User: The target is bacterial small ribosomal subunit protein bS16.

Target sequence: MVVIRLARGGAKKRPFFNIVATDSRNRRDGRFIERVGYYNPIAPEGTGLSVNAERLAYWTGVGAQLSPTVARLVKKVA

Starting minibinder: NSEEEEESEEEKRESDYKMERILDGMVEGVSTDKLIELYKKMTPDQKYDTRMAAKIIKDLDPALYEEFMRKVEALQ

In silico complex, binder last:
Amino acid sequence: MVVIRLARGGAKKRPFFNIVATDSRNRRDGRFIERVGYYNPIAPEGTGLSVNAERLAYWTGVGAQLSPTVARLVKKVA
Amino acid sequence: NSEEEEESEEEKRESDYKMERILDGMVEGVSTDKLIELYKKMTPDQKYDTRMAAKIIKDLDPALYEEFMRKVEALQ
Repeated sequence: MVVIRLARGGAKKRPFFNIVATDSRNRRDGRFIERVGYYNPIAPEGTGLSVNAERLAYWTGVGAQLSPTVARLVKKVA
Repeated sequence: NSEEEEESEEEKRESDYKMERILDGMVEGVSTDKLIELYKKMTPDQKYDTRMAAKIIKDLDPALYEEFMRKVEALQ
């Protein structure tokens, strides 16, 4: 099962959040299949969120699940 | 990325799961008081990451964000 979820990245004092497609069965190794977006929490309001709608549509079209937070993000930007 | 040696390192740690649980709980309607109980159990690094990630909720639902942050700030 592929899940689209948030993953922490960036530097220790400069957190950055990736929106990633990952296999839920392989979650413990920390790998993901593809990054489909990001959120930069220190960017000016309304400018830090990016979602690749084409890649997101691909994954949802093949049955990927969205985490609750990502589902809300998609509704907001779509 | 000097701190992000491999972006997957933190996904192998429970800290990413705890942060995500708080954000998911907020959008799913889990009570803020219950989320604060989980937040209190976090390490300082986890708490910092959670406060920064909560800004995502500010863009989605400002009222949820403000309620969560008000209670976080009350913890002193």

Model: Every structure and outcome discussed here is computed, and none comes from a measurement.

User: Call the best design so far the template. If the L60M mutant were built, would it beat the template at binding?

Model: Probably not; they are predicted to be even. Leu60, in binder helix 3, rests against target Arg72, Leu73 and Lys76. Methionine, also nonpolar, keeps Arg72 and Leu73, which suggests the Lys76 contact is dispensable.

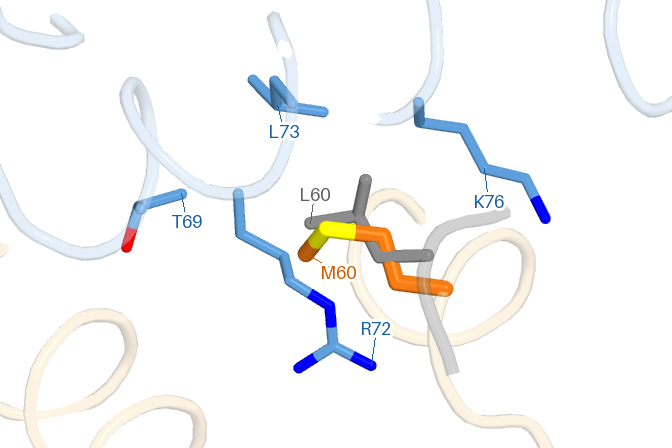
L60M, with the old side chain gray, the new one orange, and target Thr69, Arg72, Leu73 and Lys76 blue. Dashes in these pictures mark polar contacts in a single prediction; only those that persist from model to model count as bonds in the text.

User: Should the E7K mutant bind worse than the template?

Model: No, it is expected to bind about as well. Glu7, in the binder's N-terminal loop, only grazes target Arg8, and lysine finds no lasting partner, so the charge reversal seems to have little to disrupt.

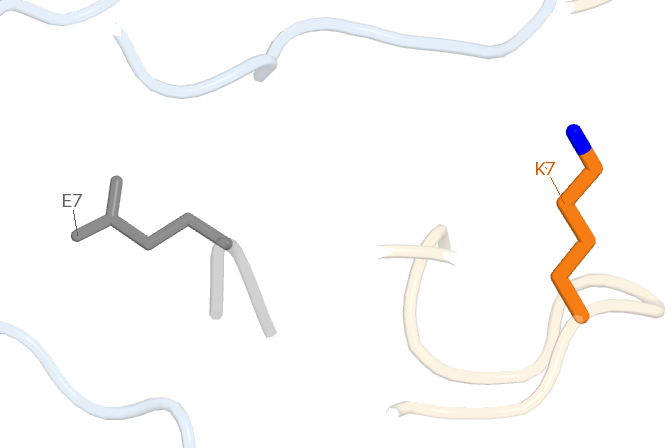
E7K, with the old binder laid onto the new pose and no target residue near enough to draw.

User: My colleague thinks combining E4S, S8K and D24V weakens binding. Is that true?

Model: Yes, predicted binding is far worse. Asp24, in binder helix 1, lies against target Pro68 and hydrogen-bonds to Thr69, while the binder's Glu4 and Ser8 have no steady partners. Valine's side chain cannot hydrogen-bond, making D24V the likeliest cause. Still, the mutations come together, and the mutant cannot be placed reliably on the target.

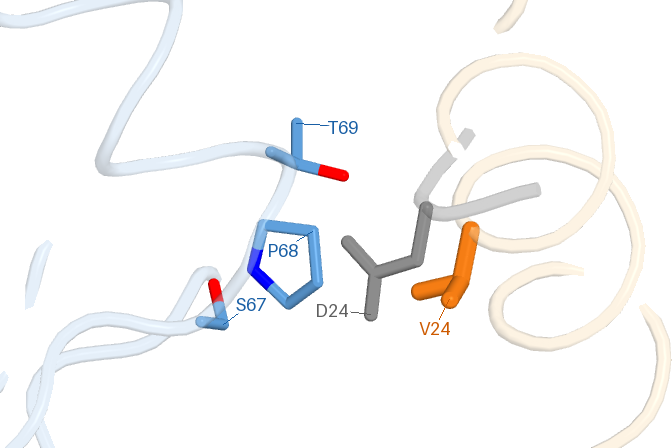
D24V beside target Ser67, Pro68 and Thr69.

User: How do M52Y, I56V and D59H together affect recognition of the target?

Model: Predicted recognition is essentially the same. In binder helix 3, Tyr52 keeps target Pro15 but trades Phe17 and Pro41 for Ile42. The smaller Val56 holds target Tyr39 and Leu73 but loses Leu6. His59 removes an acid near target Glu45 and hydrogen-bonds to Tyr39, so gains may offset losses.

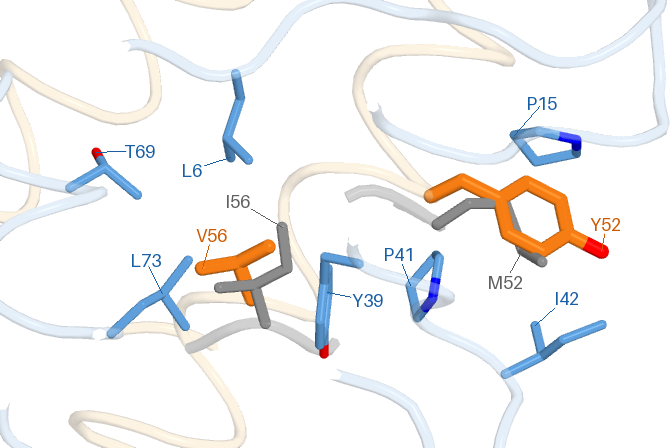
M52Y and I56V among target Leu6, Pro15, Tyr39, Pro41, Ile42 and Leu73.

User: Is L60I favourable or unfavourable for binding?

Model: Neither; it is predicted to be neutral. Like methionine, isoleucine keeps target Arg72 and Leu73 and gives up Lys76. This site seems to accept several nonpolar shapes.

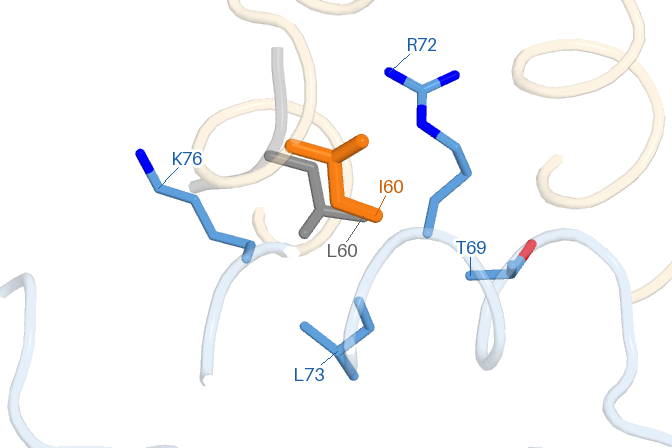
L60I beside target Thr69, Arg72, Leu73 and Lys76.

User: Does the mutant with E3A, K12Q and Y17D outperform the template?

Model: No, they are predicted to perform alike. The binder's loop residue Glu3 and helix 1 residue Lys12 make no lasting contact, and its Tyr17 only brushes target Arg27. None of the replacements engages the target.

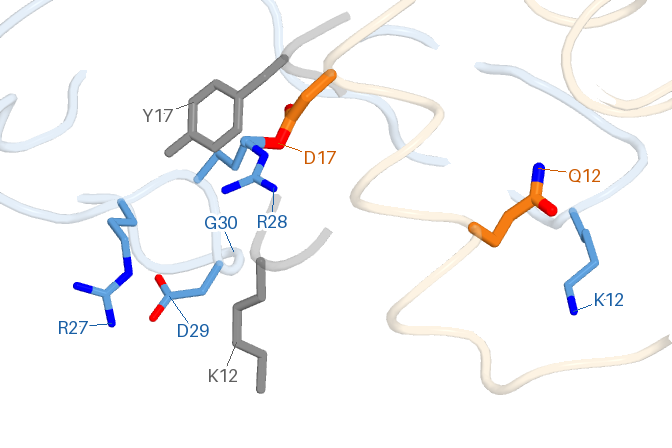
Y17D and K12Q with target Lys12, Arg27, Arg28, Asp29 and Gly30.

User: Would a K55R mutant beat the template?

Model: Probably not; modelled binding is even. Lys55, in binder helix 3, lies along target Tyr39 and Pro41, with a backbone hydrogen bond to Tyr39. Arginine swaps these for a hydrogen bond to the Pro41 backbone, apparently a fair exchange.

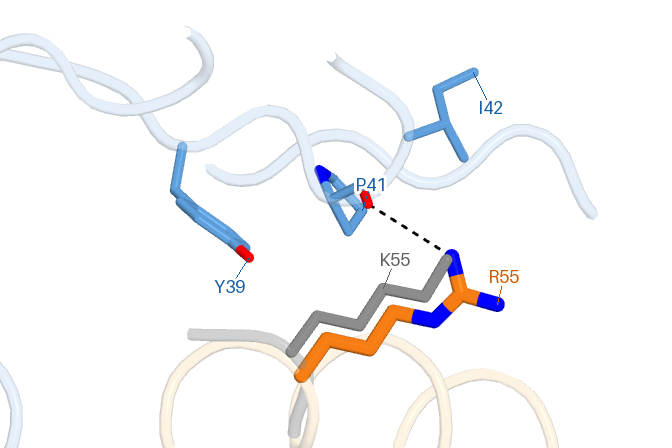
K55R beside target Tyr39, Pro41 and Ile42.

User: Should V27E make binding worse?

Model: Yes, it is predicted to be worse than the template. Val27, in binder helix 1, nestles against target Pro68, Thr69 and Arg72. Glutamate gains a salt bridge to Arg72 but loses Thr69, and binder Ile56 parts from target Leu6. The charge pair probably cannot repay the loss of a compact nonpolar fit.

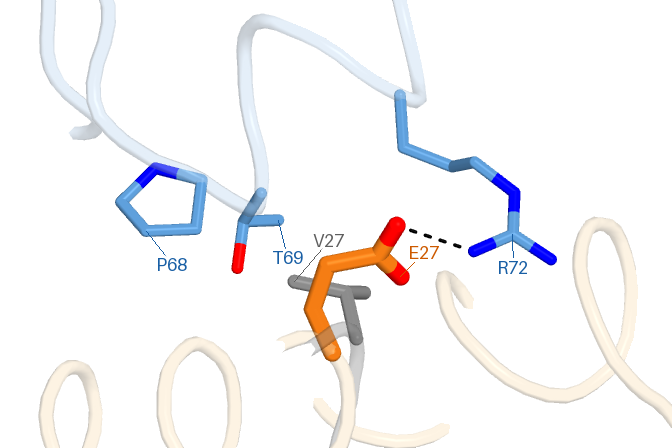
V27E beside target Pro68, Thr69 and Arg72.

User: Is it true that the mutant with E10R, E11A and L60I binds more poorly?

Model: No, predicted binding is comparable. Positions 10 and 11 in binder helix 1 have no stable partner before or after, and Ile60 again meets target Arg72 and Leu73.

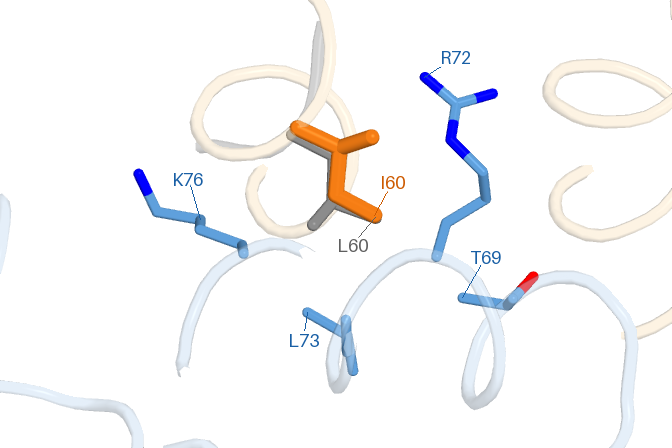
L60I with target Thr69, Arg72, Leu73 and Lys76.

User: What does K12L do to recognition?

Model: It looks essentially unchanged in the prediction. Neither lysine nor leucine at this helix 1 position holds onto the target. A backbone hydrogen bond appears from binder Asp59 to target Lys76, without evident benefit.

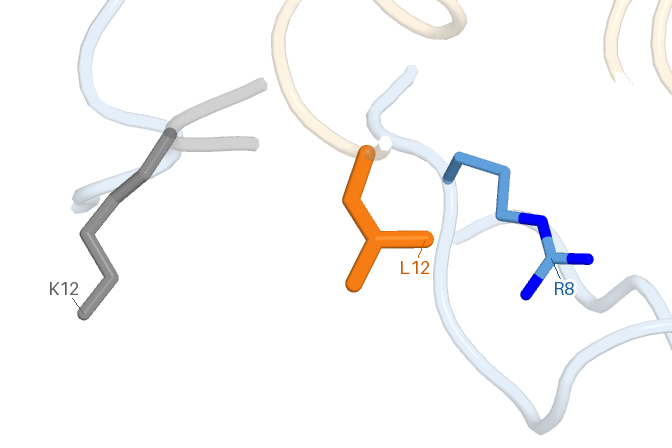
K12L near target Arg8, with the old binder laid onto the new pose.

User: State whether M19I is favourable or unfavourable.

Model: Neither; it is predicted to be neutral. Met19, in binder helix 1, rests on target Phe17, while isoleucine only grazes Arg8. Binder Tyr48 and Met52 also loosen from target Lys13 and Phe17, respectively. The contacts do not explain why these losses are tolerated.

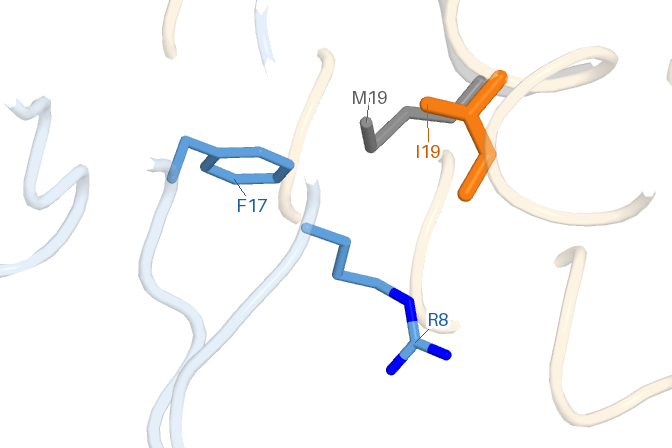
M19I with target Arg8 and Phe17.

User: Does the E28K mutant outperform the template?

Model: No, their computed binding is alike. Both side chains lean on target Pro68 from binder helix 1, so that contact seems indifferent to charge. Elsewhere, binder Asp59 gains a backbone hydrogen bond to target Lys76, while binder Asp49 fits less closely against target Arg8.

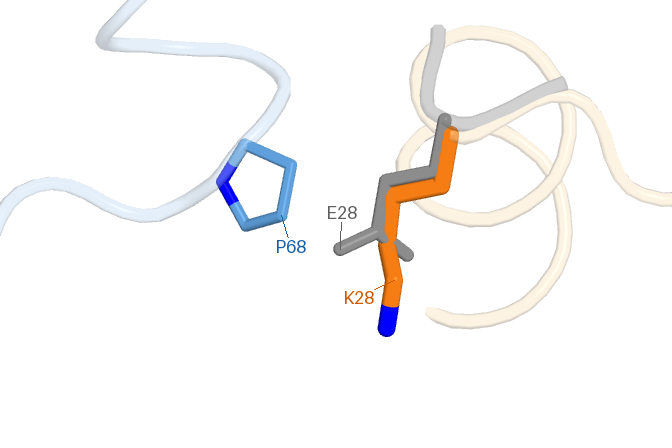
E28K beside target Pro68.

User: If built, would a mutant combining S15E, D16T and K55R beat the template?

Model: Probably not; they are predicted to be even. In binder helix 1, Glu15 makes a salt bridge to target Arg8 that serine lacks, and Thr16 hydrogen-bonds to the backbone of Arg8, a residue aspartate only skims. Binder Arg55 repeats its earlier exchange, and binder Met52 loses target Phe17, which may cancel the gains.

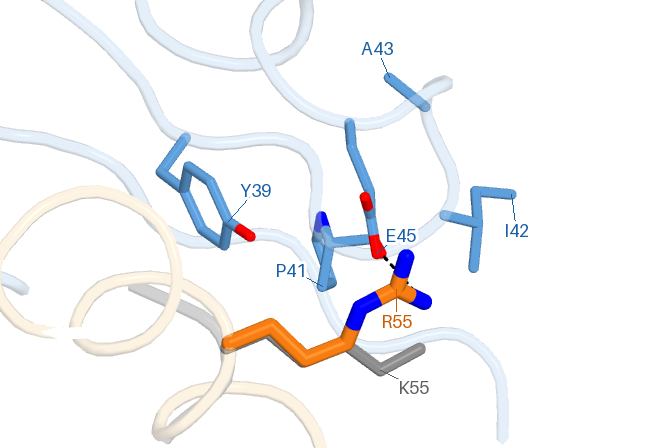
K55R with target Tyr39, Pro41, Ile42, Ala43 and Glu45.

User: Should the E4G mutant bind worse than the template?

Model: No, it is expected to bind about the same. Glu4 in the binder's loop has no steady partner, whereas glycine makes a backbone hydrogen bond to target Lys12. Binder Tyr48 stops resting against target Lys13, perhaps balancing that.

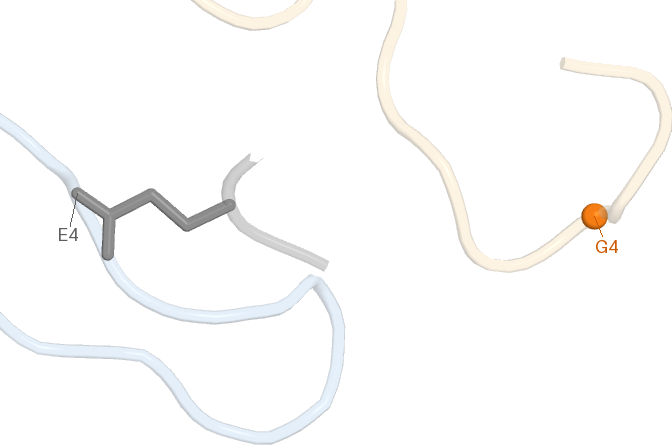
E4G, with the old binder laid onto the new pose and no target residue near enough to draw.

User: My colleague expects Y48K to bind more poorly. Does it?

Model: No, predicted binding is comparable. Tyr48, in binder helix 3, touches target Lys13 and Pro15 and hydrogen-bonds to the Lys13 backbone. Lysine keeps none of this, so the contacts leave the result unexplained.

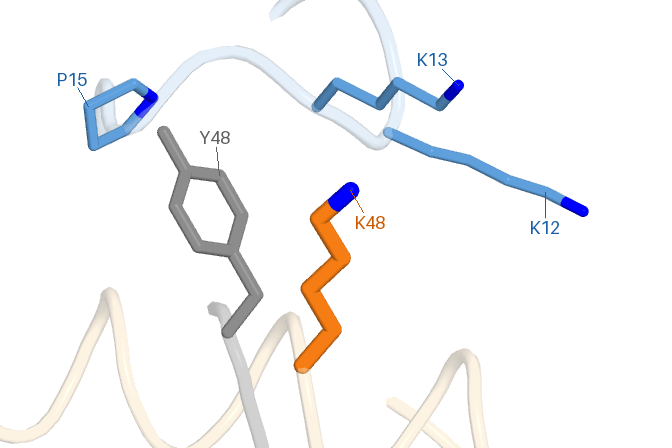
Y48K near target Lys12, Lys13 and Pro15.

User: How do E7L, D16T and L60I together affect recognition?

Model: Predicted recognition improves, and this mutant becomes the template. Leu7 lies against target Arg8 and Lys12, whose long side chains offer nonpolar surface. Thr16 meets target Ala7 and hydrogen-bonds to the Arg8 backbone, and Ile60 behaves as before. Binder Glu5 also pairs backbones with target Lys12. E7L is the only mutation not seen earlier, but no mutant isolates it.

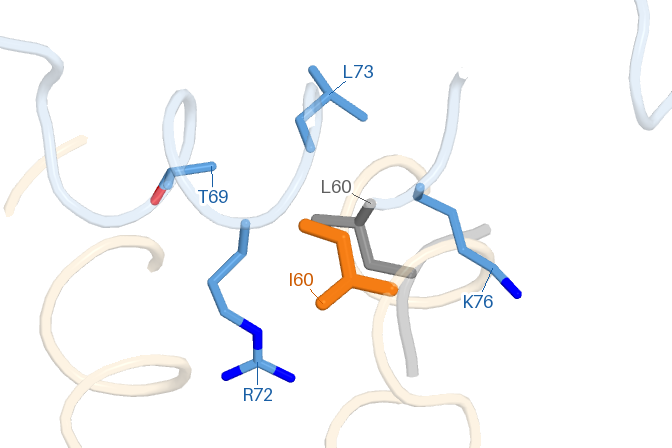
L60I near target Thr69, Arg72, Leu73 and Lys76.

User: Are Y48E, D59Q and D61E together favourable or unfavourable?

Model: Neither; the prediction is neutral. Glu48 loses tyrosine's contact with target Pro15, and Gln59 only brushes target Tyr39 and Lys76. In a binder loop, the longer Glu61 turns a glancing contact with target Arg72 into a salt bridge, possibly compensating.

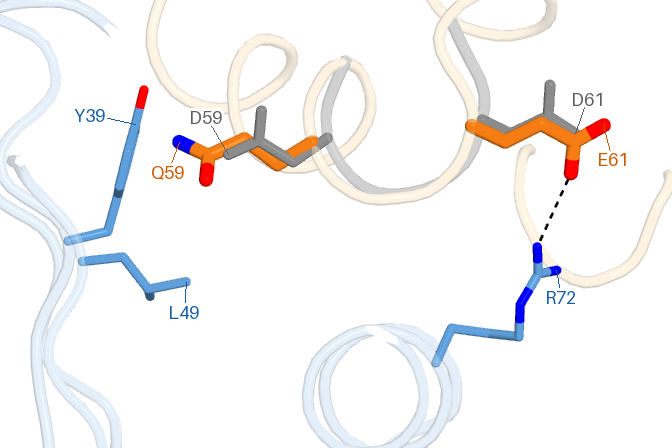
D59Q and D61E with target Tyr39, Leu49 and Arg72.

User: Does the S15F mutant outperform the template?

Model: Yes, it is predicted to, and it becomes the template. Both residues touch target Arg8 from binder helix 1, but an aromatic ring probably offers arginine a broader surface. Binder Met19 also gains target Ala7, and binder Asp49 shifts its packing from target Arg8 to Pro15.

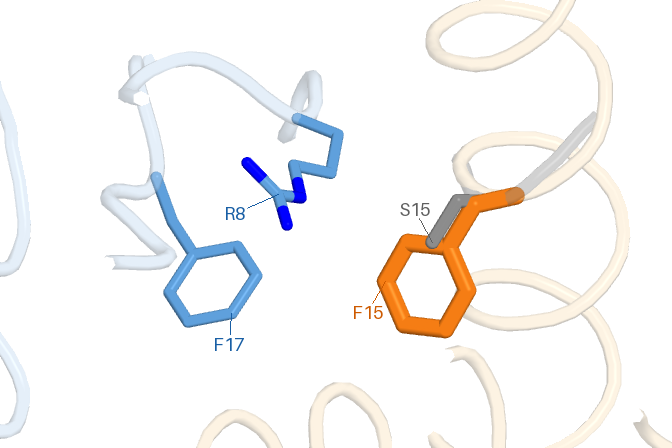
S15F with target Arg8 and Phe17.

User: Would a D59I mutant beat the template?

Model: Most likely, yes; predicted binding improves, and the mutation is kept. Asp59, in binder helix 3, sits near the like-charged target Glu45. Isoleucine gives up a backbone hydrogen bond to target Lys76 but settles against Tyr39 and Leu73. Since the mutants containing His59 or Gln59 show no gain, nonpolar fit may matter beyond removing the charge.

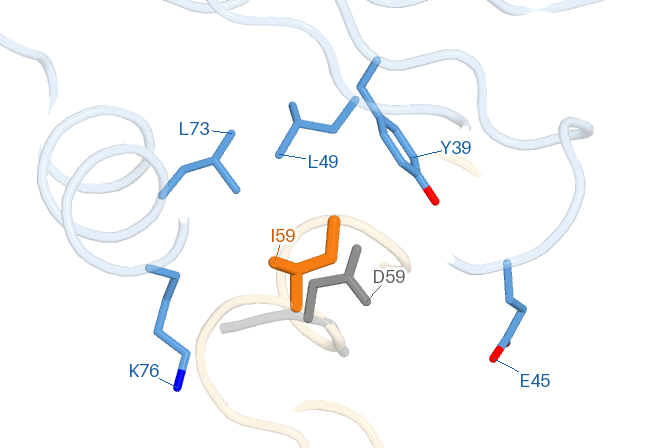
D59I among target Tyr39, Glu45, Leu49, Leu73 and Lys76.

User: Which design is best overall?

Model: The one carrying E7L, S15F, D16T, D59I and L60I, which is predicted to bind far better than the start.

Its sequence: NSEEEELSEEEKREFTYKMERILDGMVEGVSTDKLIELYKKMTPDQKYDTRMAAKIIKIIDPALYEEFMRKVEALQ

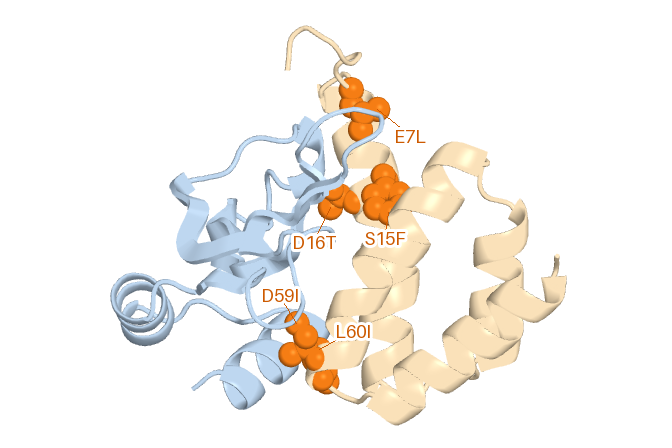
The final complex, with the target pale blue, the binder pale orange and side chains that differ from the start as orange spheres.

User: What does this target want from a binder?

Model: The predictions favour nonpolar contact, even around the target's basic residues. Near target Ala7, Arg8 and Lys12, they favour an aromatic ring at binder position 15, with Leu7 and Thr16 in combination. In binder helix 3, they favour aliphatic side chains at 56, 59 and 60 against target Tyr39, Arg72 and Leu73. Binder Met19, Met52 and Ala53 cover target Phe17, while binder Glu20 and Asp49 pair with target arginines.

At target Pro68 and Thr69, the predictions favour keeping the binder's compact Val27 and, less certainly, its hydrogen-bonding Asp24. They argue against an acid near target Glu45, and against trading a snug nonpolar contact for a salt bridge.